Scientist: This site on a NUDIX hydrolase from Sorangium sets a mixed chemical problem: a strand offers backbone hydrogen bonds, while the helical surface beside it combines greasy side chains with charged ones.

The target sequence is: MRLIKSMAGWLLGYVDPREPLGSSLINALSRLPIHLAADAVCLRRNADSGALEVLLTQRGASAAGPGEWCCPGSVLSPGEQPEHVLHRVGMTISDFTFVGDYFSAAARGWMLSRVHQAKLAEVPATGAWWPVEQLPNNLVPKHRELVIPMAVKAFHAQRAKRSQKVASAPLT

The starting binder, an 80-residue miniprotein, is: STERENFDLLSEALEAIKAEFPDVPEMDVDVISTGDGTFFYLAFTDKDGKMRLAEVAADASEEEARAAAEEFLALVKEHN

The predicted pose of the binder on its target:
Amino acid sequence: MRLIKSMAGWLLGYVDPREPLGSSLINALSRLPIHLAADAVCLRRNADSGALEVLLTQRGASAAGPGEWCCPGSVLSPGEQPEHVLHRVGMTISDFTFVGDYFSAAARGWMLSRVHQAKLAEVPATGAWWPVEQLPNNLVPKHRELVIPMAVKAFHAQRAKRSQKVASAPLT
Amino acid sequence: STERENFDLLSEALEAIKAEFPDVPEMDVDVISTGDGTFFYLAFTDKDGKMRLAEVAADASEEEARAAAEEFLALVKEHN
């Protein structure tokens, strides 16, 4: 109900955040204010150059920051799984691995993004592959500086562990 | 806990930096938790759209957290 949300927003504007909120208000707000999101860093090796590439999608003309590139990501609705963000761009996943949590304080409050690295089974219908060493200038800054690097670091660390684990395994 | 104390220290330092540079766009503290641990980032986006960061482990010493705040202040002075 748009009227109810407008009235609630107006009333909340009078709440003094420096005073205790009380259990009634905390309980009411616990259903609403946490923005749980998922971001996917989809990685591949370019067969010709050997470069590590990331899939980026471009924001539409009516979005905040129109034309900016970003990792596929979305705020989750109740009942959605993190891989749902990839379904929205028509992607088939062959691997989907949790990397870590990204907490950001924004104008709308705290955002928790659960960052994953992904491997796609098929060429996606939308988006473009960019070398991680040559990302577009108009990439969302937090994706360039935080989201993509954390997933790339985890990707390399997993490869290092697999090499170490294979080296220590008994020979048959 | 040390992590809460460090977050509060960085938040207080950030408010002092905002007061010194009121014309610089919104600055924030970002938190990243991975298998390697939890890290705090002081961040702002400069006039050219480039994000500038100072990093510190969430469980770092108070001295290290203050050093990260000093590093961030230097970045704001240089790139603002």

How do they meet?

Colleague: Every verdict on binding comes from a computed score, and the structures too are predicted, not measured. The binder's first strand pairs with the target's backbone, Val31 with target Phe103 and Ser33 with target Asp101. Binder Asp28 and Asp30 form salt bridges to target Lys142, and binder Asp36 forms one to target Lys153. The binder's Ile32, Tyr41 and Met51 rest against the helical surface.

Scientist: That design is our first reference, and any variant that beats the reference replaces it. What does the binder mutation Asp30→Gln do?

Colleague: It comes out behind in the prediction. Besides its salt bridge, Asp30 hydrogen-bonds to target Tyr102 and Ser104 and lies against Leu146. Glutamine is longer and uncharged, so it probably suits this network less well, though the variant has no reliable placement to inspect.

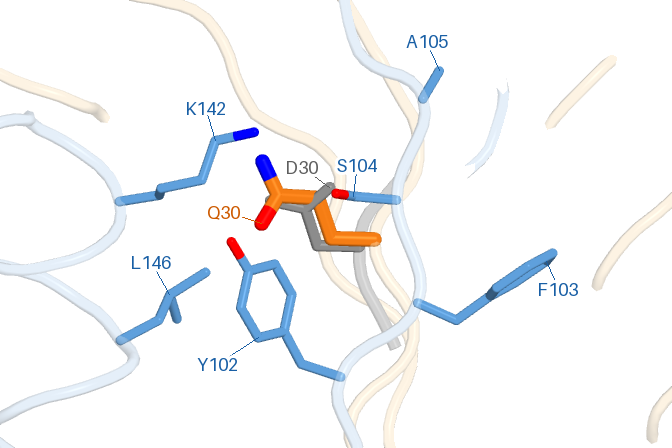
Asp30→Gln near target Tyr102, Ser104 and Lys142, with the old side chain gray, the new one orange and target residues blue. Only one of the repeated predictions is pictured each time, with dashes for its possible hydrogen bonds; the text follows the consensus of the predictions, so the two can differ.

Scientist: What about Ile32→Lys + Tyr41→Phe?

Colleague: The pair is predicted to be neutral, so the reference stays. Ile32 touches target Tyr102, Leu146 and Met150, whereas lysine keeps only Met150. On the second strand, Phe41 meets target Leu146 as tyrosine does. Binder Asp28 loses its salt bridge but gains target Trp110, and Asp30 loses its Ser104 hydrogen bond and Tyr102 packing. The contacts don't explain why these losses are tolerated.

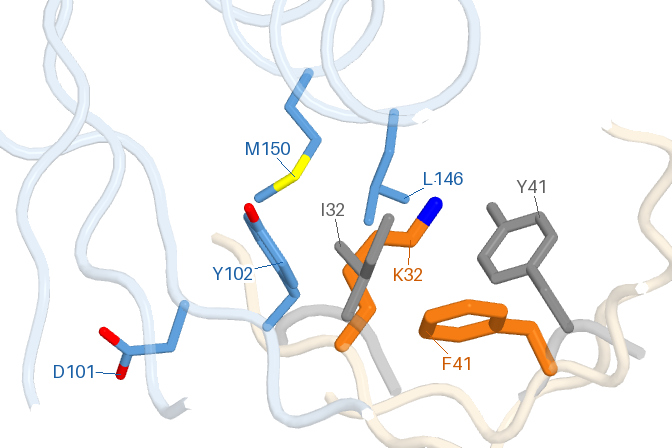
Ile32→Lys + Tyr41→Phe beside target Tyr102, Leu146 and Met150.

Scientist: And Ile32→Arg + Gly49→Leu?

Colleague: That variant is far inferior by the score, and its position on the target is uncertain. Arginine's bulky, charged tip may fit poorly where isoleucine sits. But binder Gly49, on the third strand, has no consistent target contact, and leucine there could disturb the fold. This step cannot separate the two.

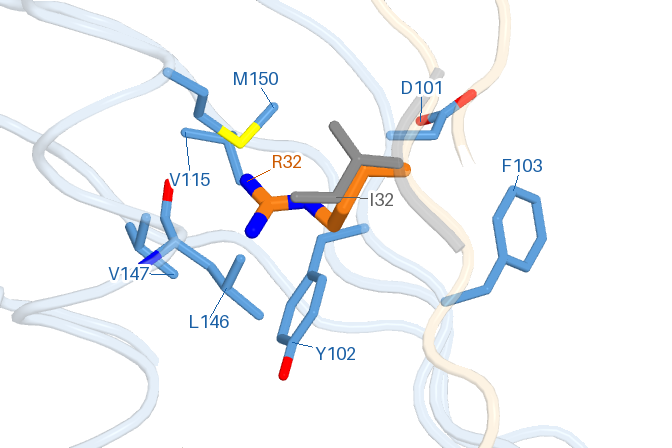
Ile32→Arg, overlaid on the reference pose, with target Tyr102, Leu146 and Met150.

Scientist: How does Thr34→Asn fare?

Colleague: It comes out about level in the prediction and is not kept. Thr34, on the first strand, only grazes target Val99, Gly100 and Met150. Asparagine settles against Met150, but exchanging these small polar residues at the margin seems to matter little.

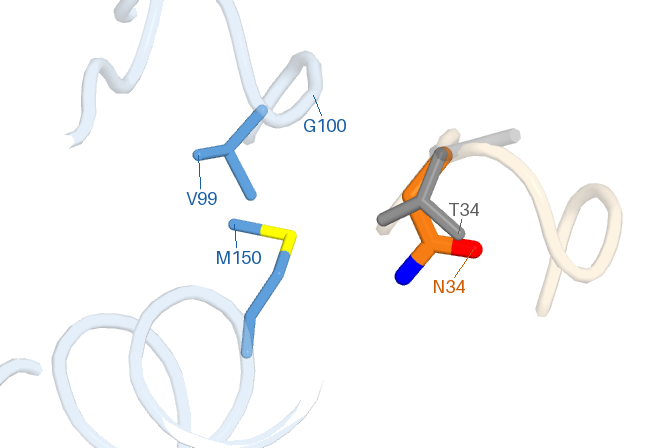
Thr34→Asn near target Val99, Gly100 and Met150.

Scientist: What happens with Asp36→Gln + Met51→His?

Colleague: Together they are predicted to be strongly deleterious, and no dependable complex emerges. Glutamine removes the loop charge that pairs with target Lys153. Histidine puts a polar ring on the third strand, where methionine lies across target Pro141, Lys142 and Glu145. Either could be responsible.

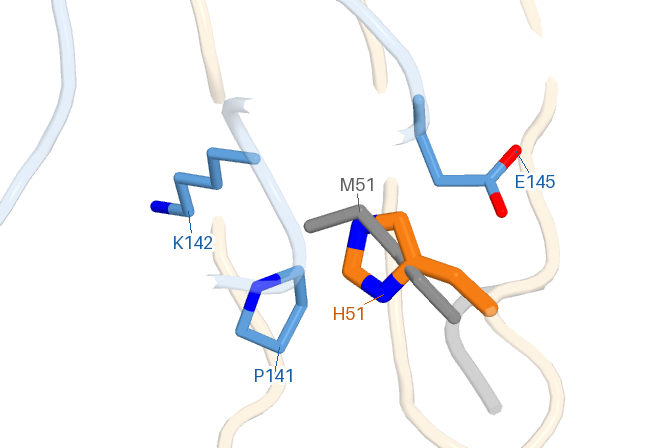
Met51→His beside target Pro141, Lys142 and Glu145.

Scientist: And Met51→Asn by itself?

Colleague: It falls far behind in the prediction, with no trustworthy binding geometry. Although target Lys142 and Glu145 have charged tips, their carbon stems and the Pro141 ring offer a nonpolar surface. I infer that asparagine is too short and polar to cover it as methionine does.

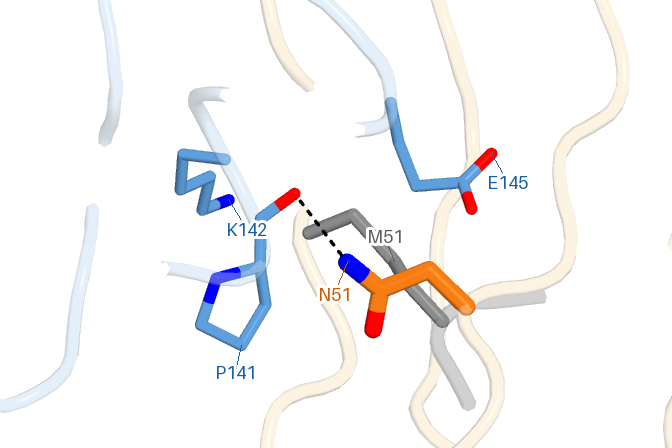
Met51→Asn with target Pro141, Lys142 and Glu145.

Scientist: What does Met51→Trp give?

Colleague: A design that is inferior by the score. Its contacts cannot be read with confidence, but hydrophobicity alone appears insufficient. A rigid indole may be unable to follow the surface that flexible methionine covers.

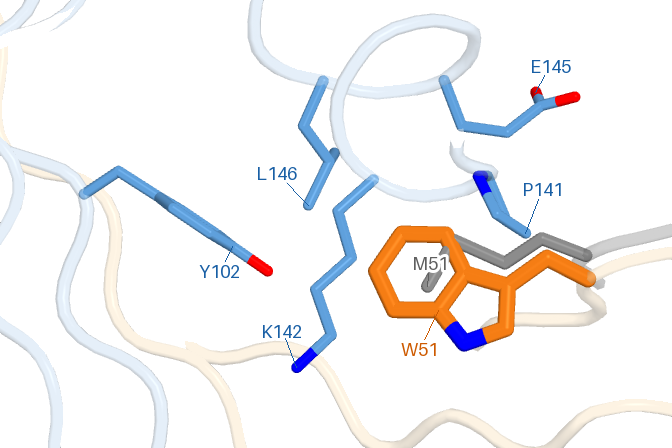
Met51→Trp among target Tyr102, Pro141, Lys142, Glu145 and Leu146.

Scientist: How about Thr45→Leu?

Colleague: This mutation is predicted to be beneficial, and the variant becomes the reference. Thr45, on the second strand, makes no lasting contact with the target, whereas leucine reaches target Pro141. The longer, nonpolar side chain probably buries more of the ring that binder Met51 already touches.

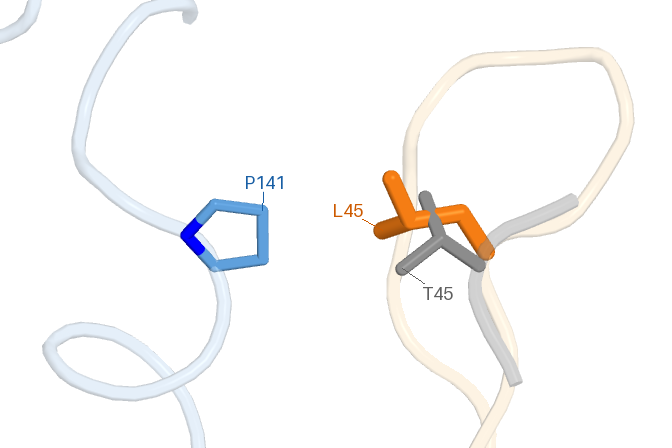
Thr45→Leu next to target Pro141.

Scientist: With Leu45 carried forward, what does Ile32→Ala do?

Colleague: It comes out far behind in the prediction, and the binder cannot be placed reliably. A lone methyl presumably leaves a gap against target Tyr102, Leu146 and Met150. Lysine's long carbon chain may partly fill that space, which would fit its tolerance in the earlier pair.

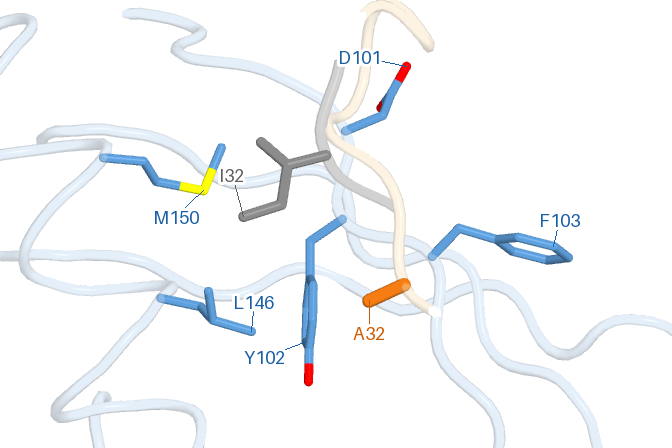
Ile32→Ala, superimposed on the reference pose, with target Tyr102, Leu146 and Met150.

Scientist: And Asp36→Trp + Met51→Ala?

Colleague: By the score, that combination is greatly inferior, and its bound arrangement is unresolved. Tryptophan cannot form the salt bridge to target Lys153, and alanine lacks methionine's reach over target Pro141, Lys142 and Glu145. Their shares of the loss are unknown.

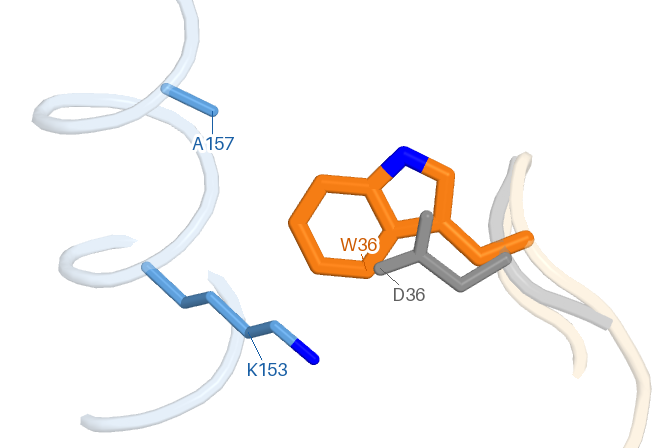
Asp36→Trp, laid onto the reference pose, near target Lys153 and Ala157.

Scientist: What comes of Ala43→Thr?

Colleague: It is far superior by the score and joins Leu45 in the reference. Ala43, on the second strand, has no regular target partner, and threonine only brushes target Lys142 and Leu146. Elsewhere, binder Asp30 gains packing against target Ser104, while binder Phe7 loses target Trp110. Such small changes don't explain so large a gain. Threonine's β-branched side chain favors strands, so it may steady the sheet.

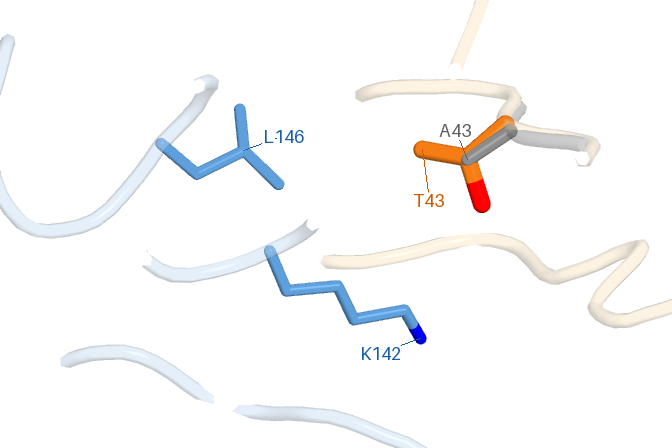
Ala43→Thr beside target Lys142 and Leu146.

Scientist: How does Glu26→Trp + Asp30→Val compare with that reference?

Colleague: It comes out behind in the prediction. In a binder loop, Trp26 leans on target Lys142, which glutamate scarcely reaches, and binder Asp28 and Met51 also gain packing. Val30 touches target Tyr102, Ser104, Lys142 and Leu146, but aspartate's hydrogen bonds and salt bridge are gone. That loss plausibly outweighs the added contact, although neither mutation is isolated.

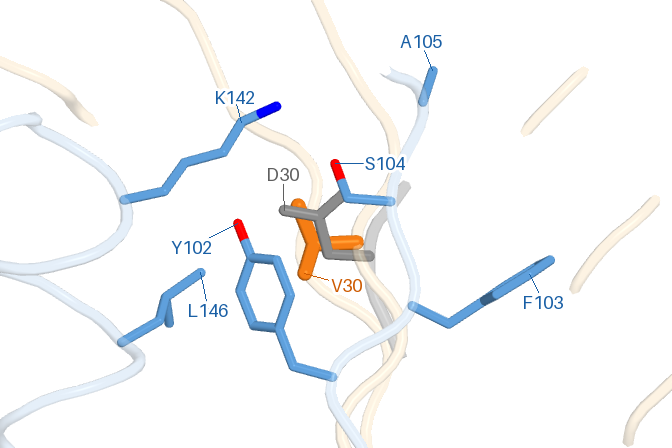
Asp30→Val among target Tyr102, Ser104, Lys142 and Leu146.

Scientist: And Asp28→Met + Asp30→Ile?

Colleague: This step is predicted to be deleterious. Both new side chains lie against target Lys142, and Ile30 retains contact with target Tyr102, Ser104 and Leu146. However, both salt bridges disappear, along with Asp30's hydrogen bonds. The likely cost is crowding a positive charge with nonpolar groups while removing its partners.

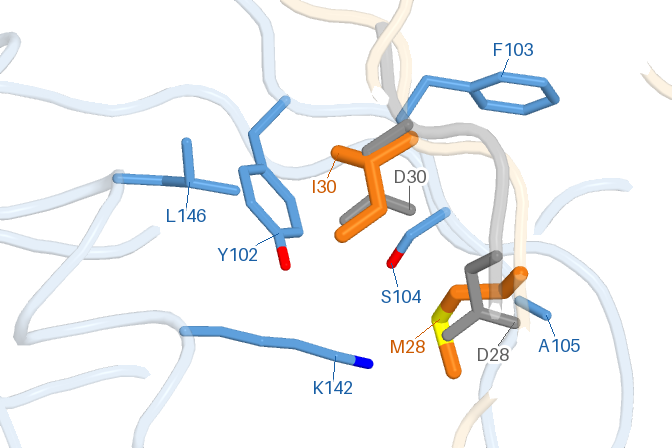
Asp28→Met + Asp30→Ile near target Tyr102, Ser104, Lys142 and Leu146.

Scientist: What about Val31→Ala + Ala54→Val?

Colleague: The pair comes out ahead in the prediction, and both enter the reference. Ala31 keeps valine's backbone hydrogen bond and packing with target Phe103. Binder position 54, on the third strand, has no persistent target contact before or after. The contacts leave the gain unexplained. The binder's own packing might improve, but neither mutation can be credited alone.

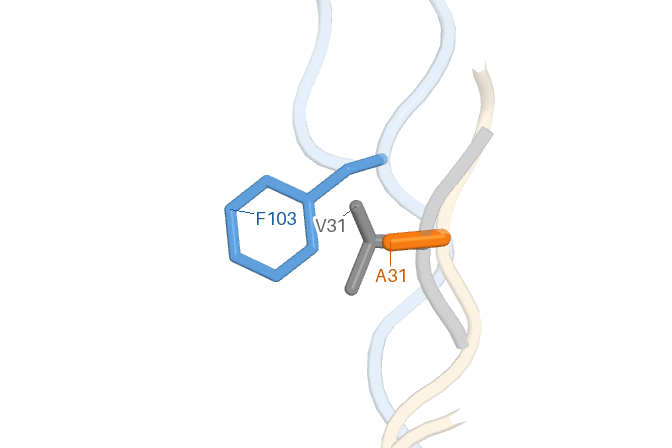
Val31→Ala next to target Phe103.

Scientist: From there, what does Asp30→Asn do?

Colleague: It is inferior by the score. In this reference, Asp30 hydrogen-bonds to target Tyr102 and the Ala105 backbone while pairing with Lys142. Asparagine instead hydrogen-bonds to Ser104 and Lys142 and touches Leu146. Binder Phe7 and Asp28 gain some packing, but Ile32 loses target Tyr102. Since asparagine is nearly the same size as aspartate, the result suggests that the charge matters.

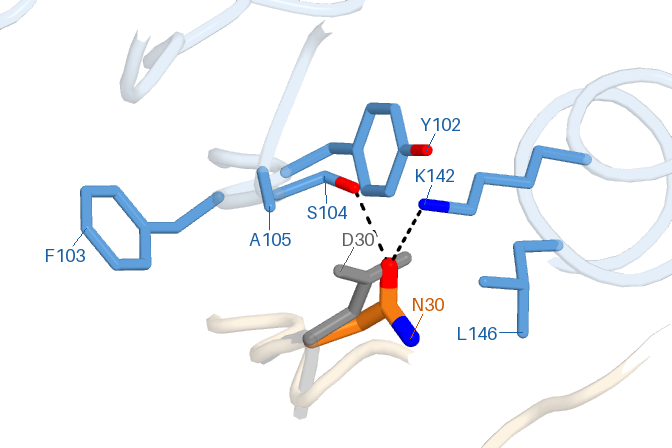
Asp30→Asn with target Tyr102, Ser104, Ala105 and Lys142.

Scientist: And Asp30→Trp?

Colleague: The prediction puts it far behind. The indole contacts target Tyr102, Ser104, Lys142 and Leu146 but makes none of aspartate's polar bonds. Binder Asp28 also loses its salt bridge, and Ala31 its packing against target Phe103, so the bulk seems to disturb neighbors as well.

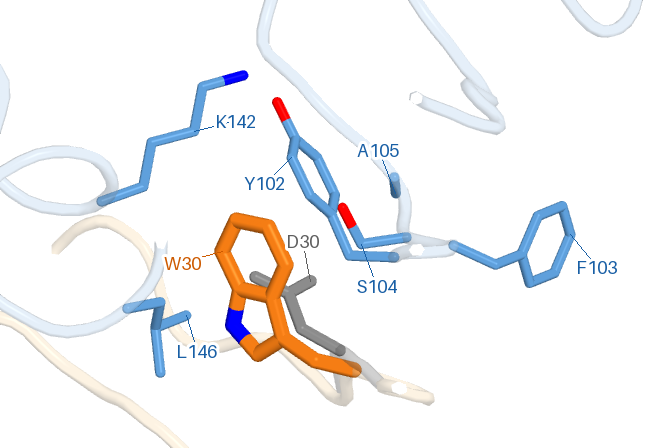
Asp30→Trp among target Tyr102, Phe103, Ser104, Lys142 and Leu146.

Scientist: How does Met51→Glu fare?

Colleague: It is predicted to be highly deleterious, leaving no credible placement. Glutamate has roughly methionine's length, but it would bring a negative charge close to target Glu145 and the Pro141 ring. Repulsion and the cost of shedding water may outweigh any attraction to Lys142.

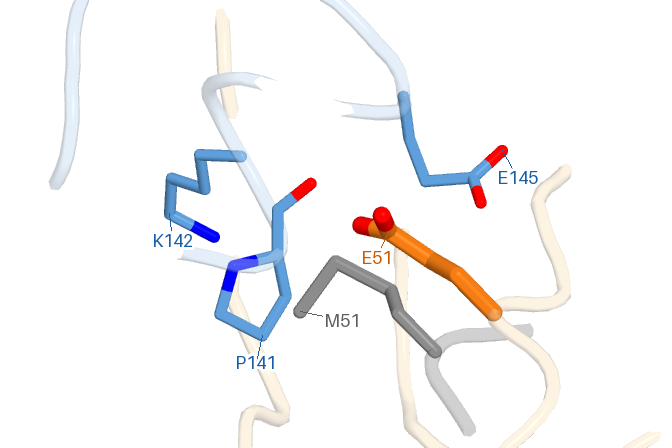
Met51→Glu near target Pro141, Lys142 and Glu145.

Scientist: What about Met51→Ala on its own?

Colleague: The score ranks it as far inferior. Alanine still touches target Pro141 and Glu145 but no longer reaches Lys142. Its methyl probably covers too little of the patch.

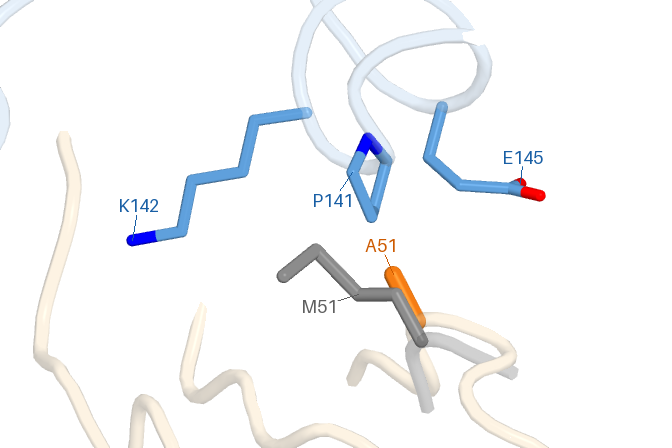
Met51→Ala beside target Pro141, Lys142 and Glu145.

Scientist: Which design ranks best overall?

Colleague: The one carrying Val31→Ala + Ala43→Thr + Thr45→Leu + Ala54→Val. It comes out far ahead of the start in the prediction, with a confidently modelled interface.

Its sequence is: STERENFDLLSEALEAIKAEFPDVPEMDVDAISTGDGTFFYLTFLDKDGKMRLVEVAADASEEEARAAAEEFLALVKEHN

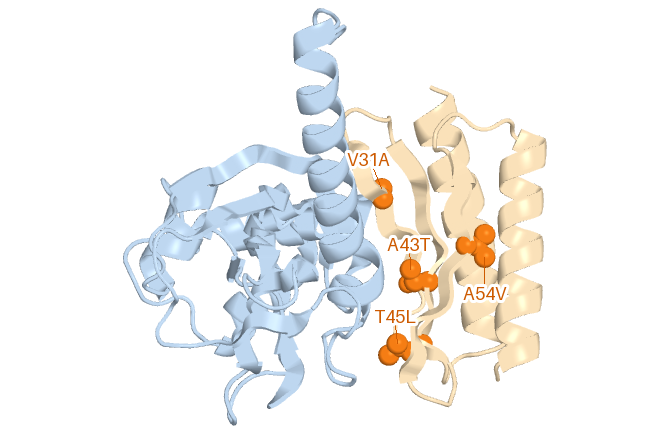
The whole final complex, with the target pale blue, the binder pale orange and side chains that differ from the start as orange spheres.

Scientist: So what does this target want from a binder?

Colleague: The predictions favor a strand whose positions 31 and 33 pair with the backbone of target Phe103 and Asp101. At binder position 30 they favor aspartate, compact and charged, to engage target Tyr102, Ala105 and Lys142. Binder Asp28 and Asp36 add salt bridges to target Lys142 and Lys153, though neither is varied alone.

Around that polar center, they favor well-fitted nonpolar side chains: isoleucine at 32 against target Tyr102, Leu146 and Met150, leucine at 45 on Pro141, and flexible methionine at 51 across Pro141, Lys142 and Glu145. Binder Tyr41 and Leu53 also cover target Leu146, and binder Phe7 meets target Trp110. Threonine at 43 is strongly favored despite little contact, and Ala31 with Val54 is favored as a pair.

The predictions argue against trading the binder's charge at 30 for an amide or hydrophobic bulk, shrinking 32 or 51 to alanine, and putting a polar, acidic or bulky aromatic side chain at 51.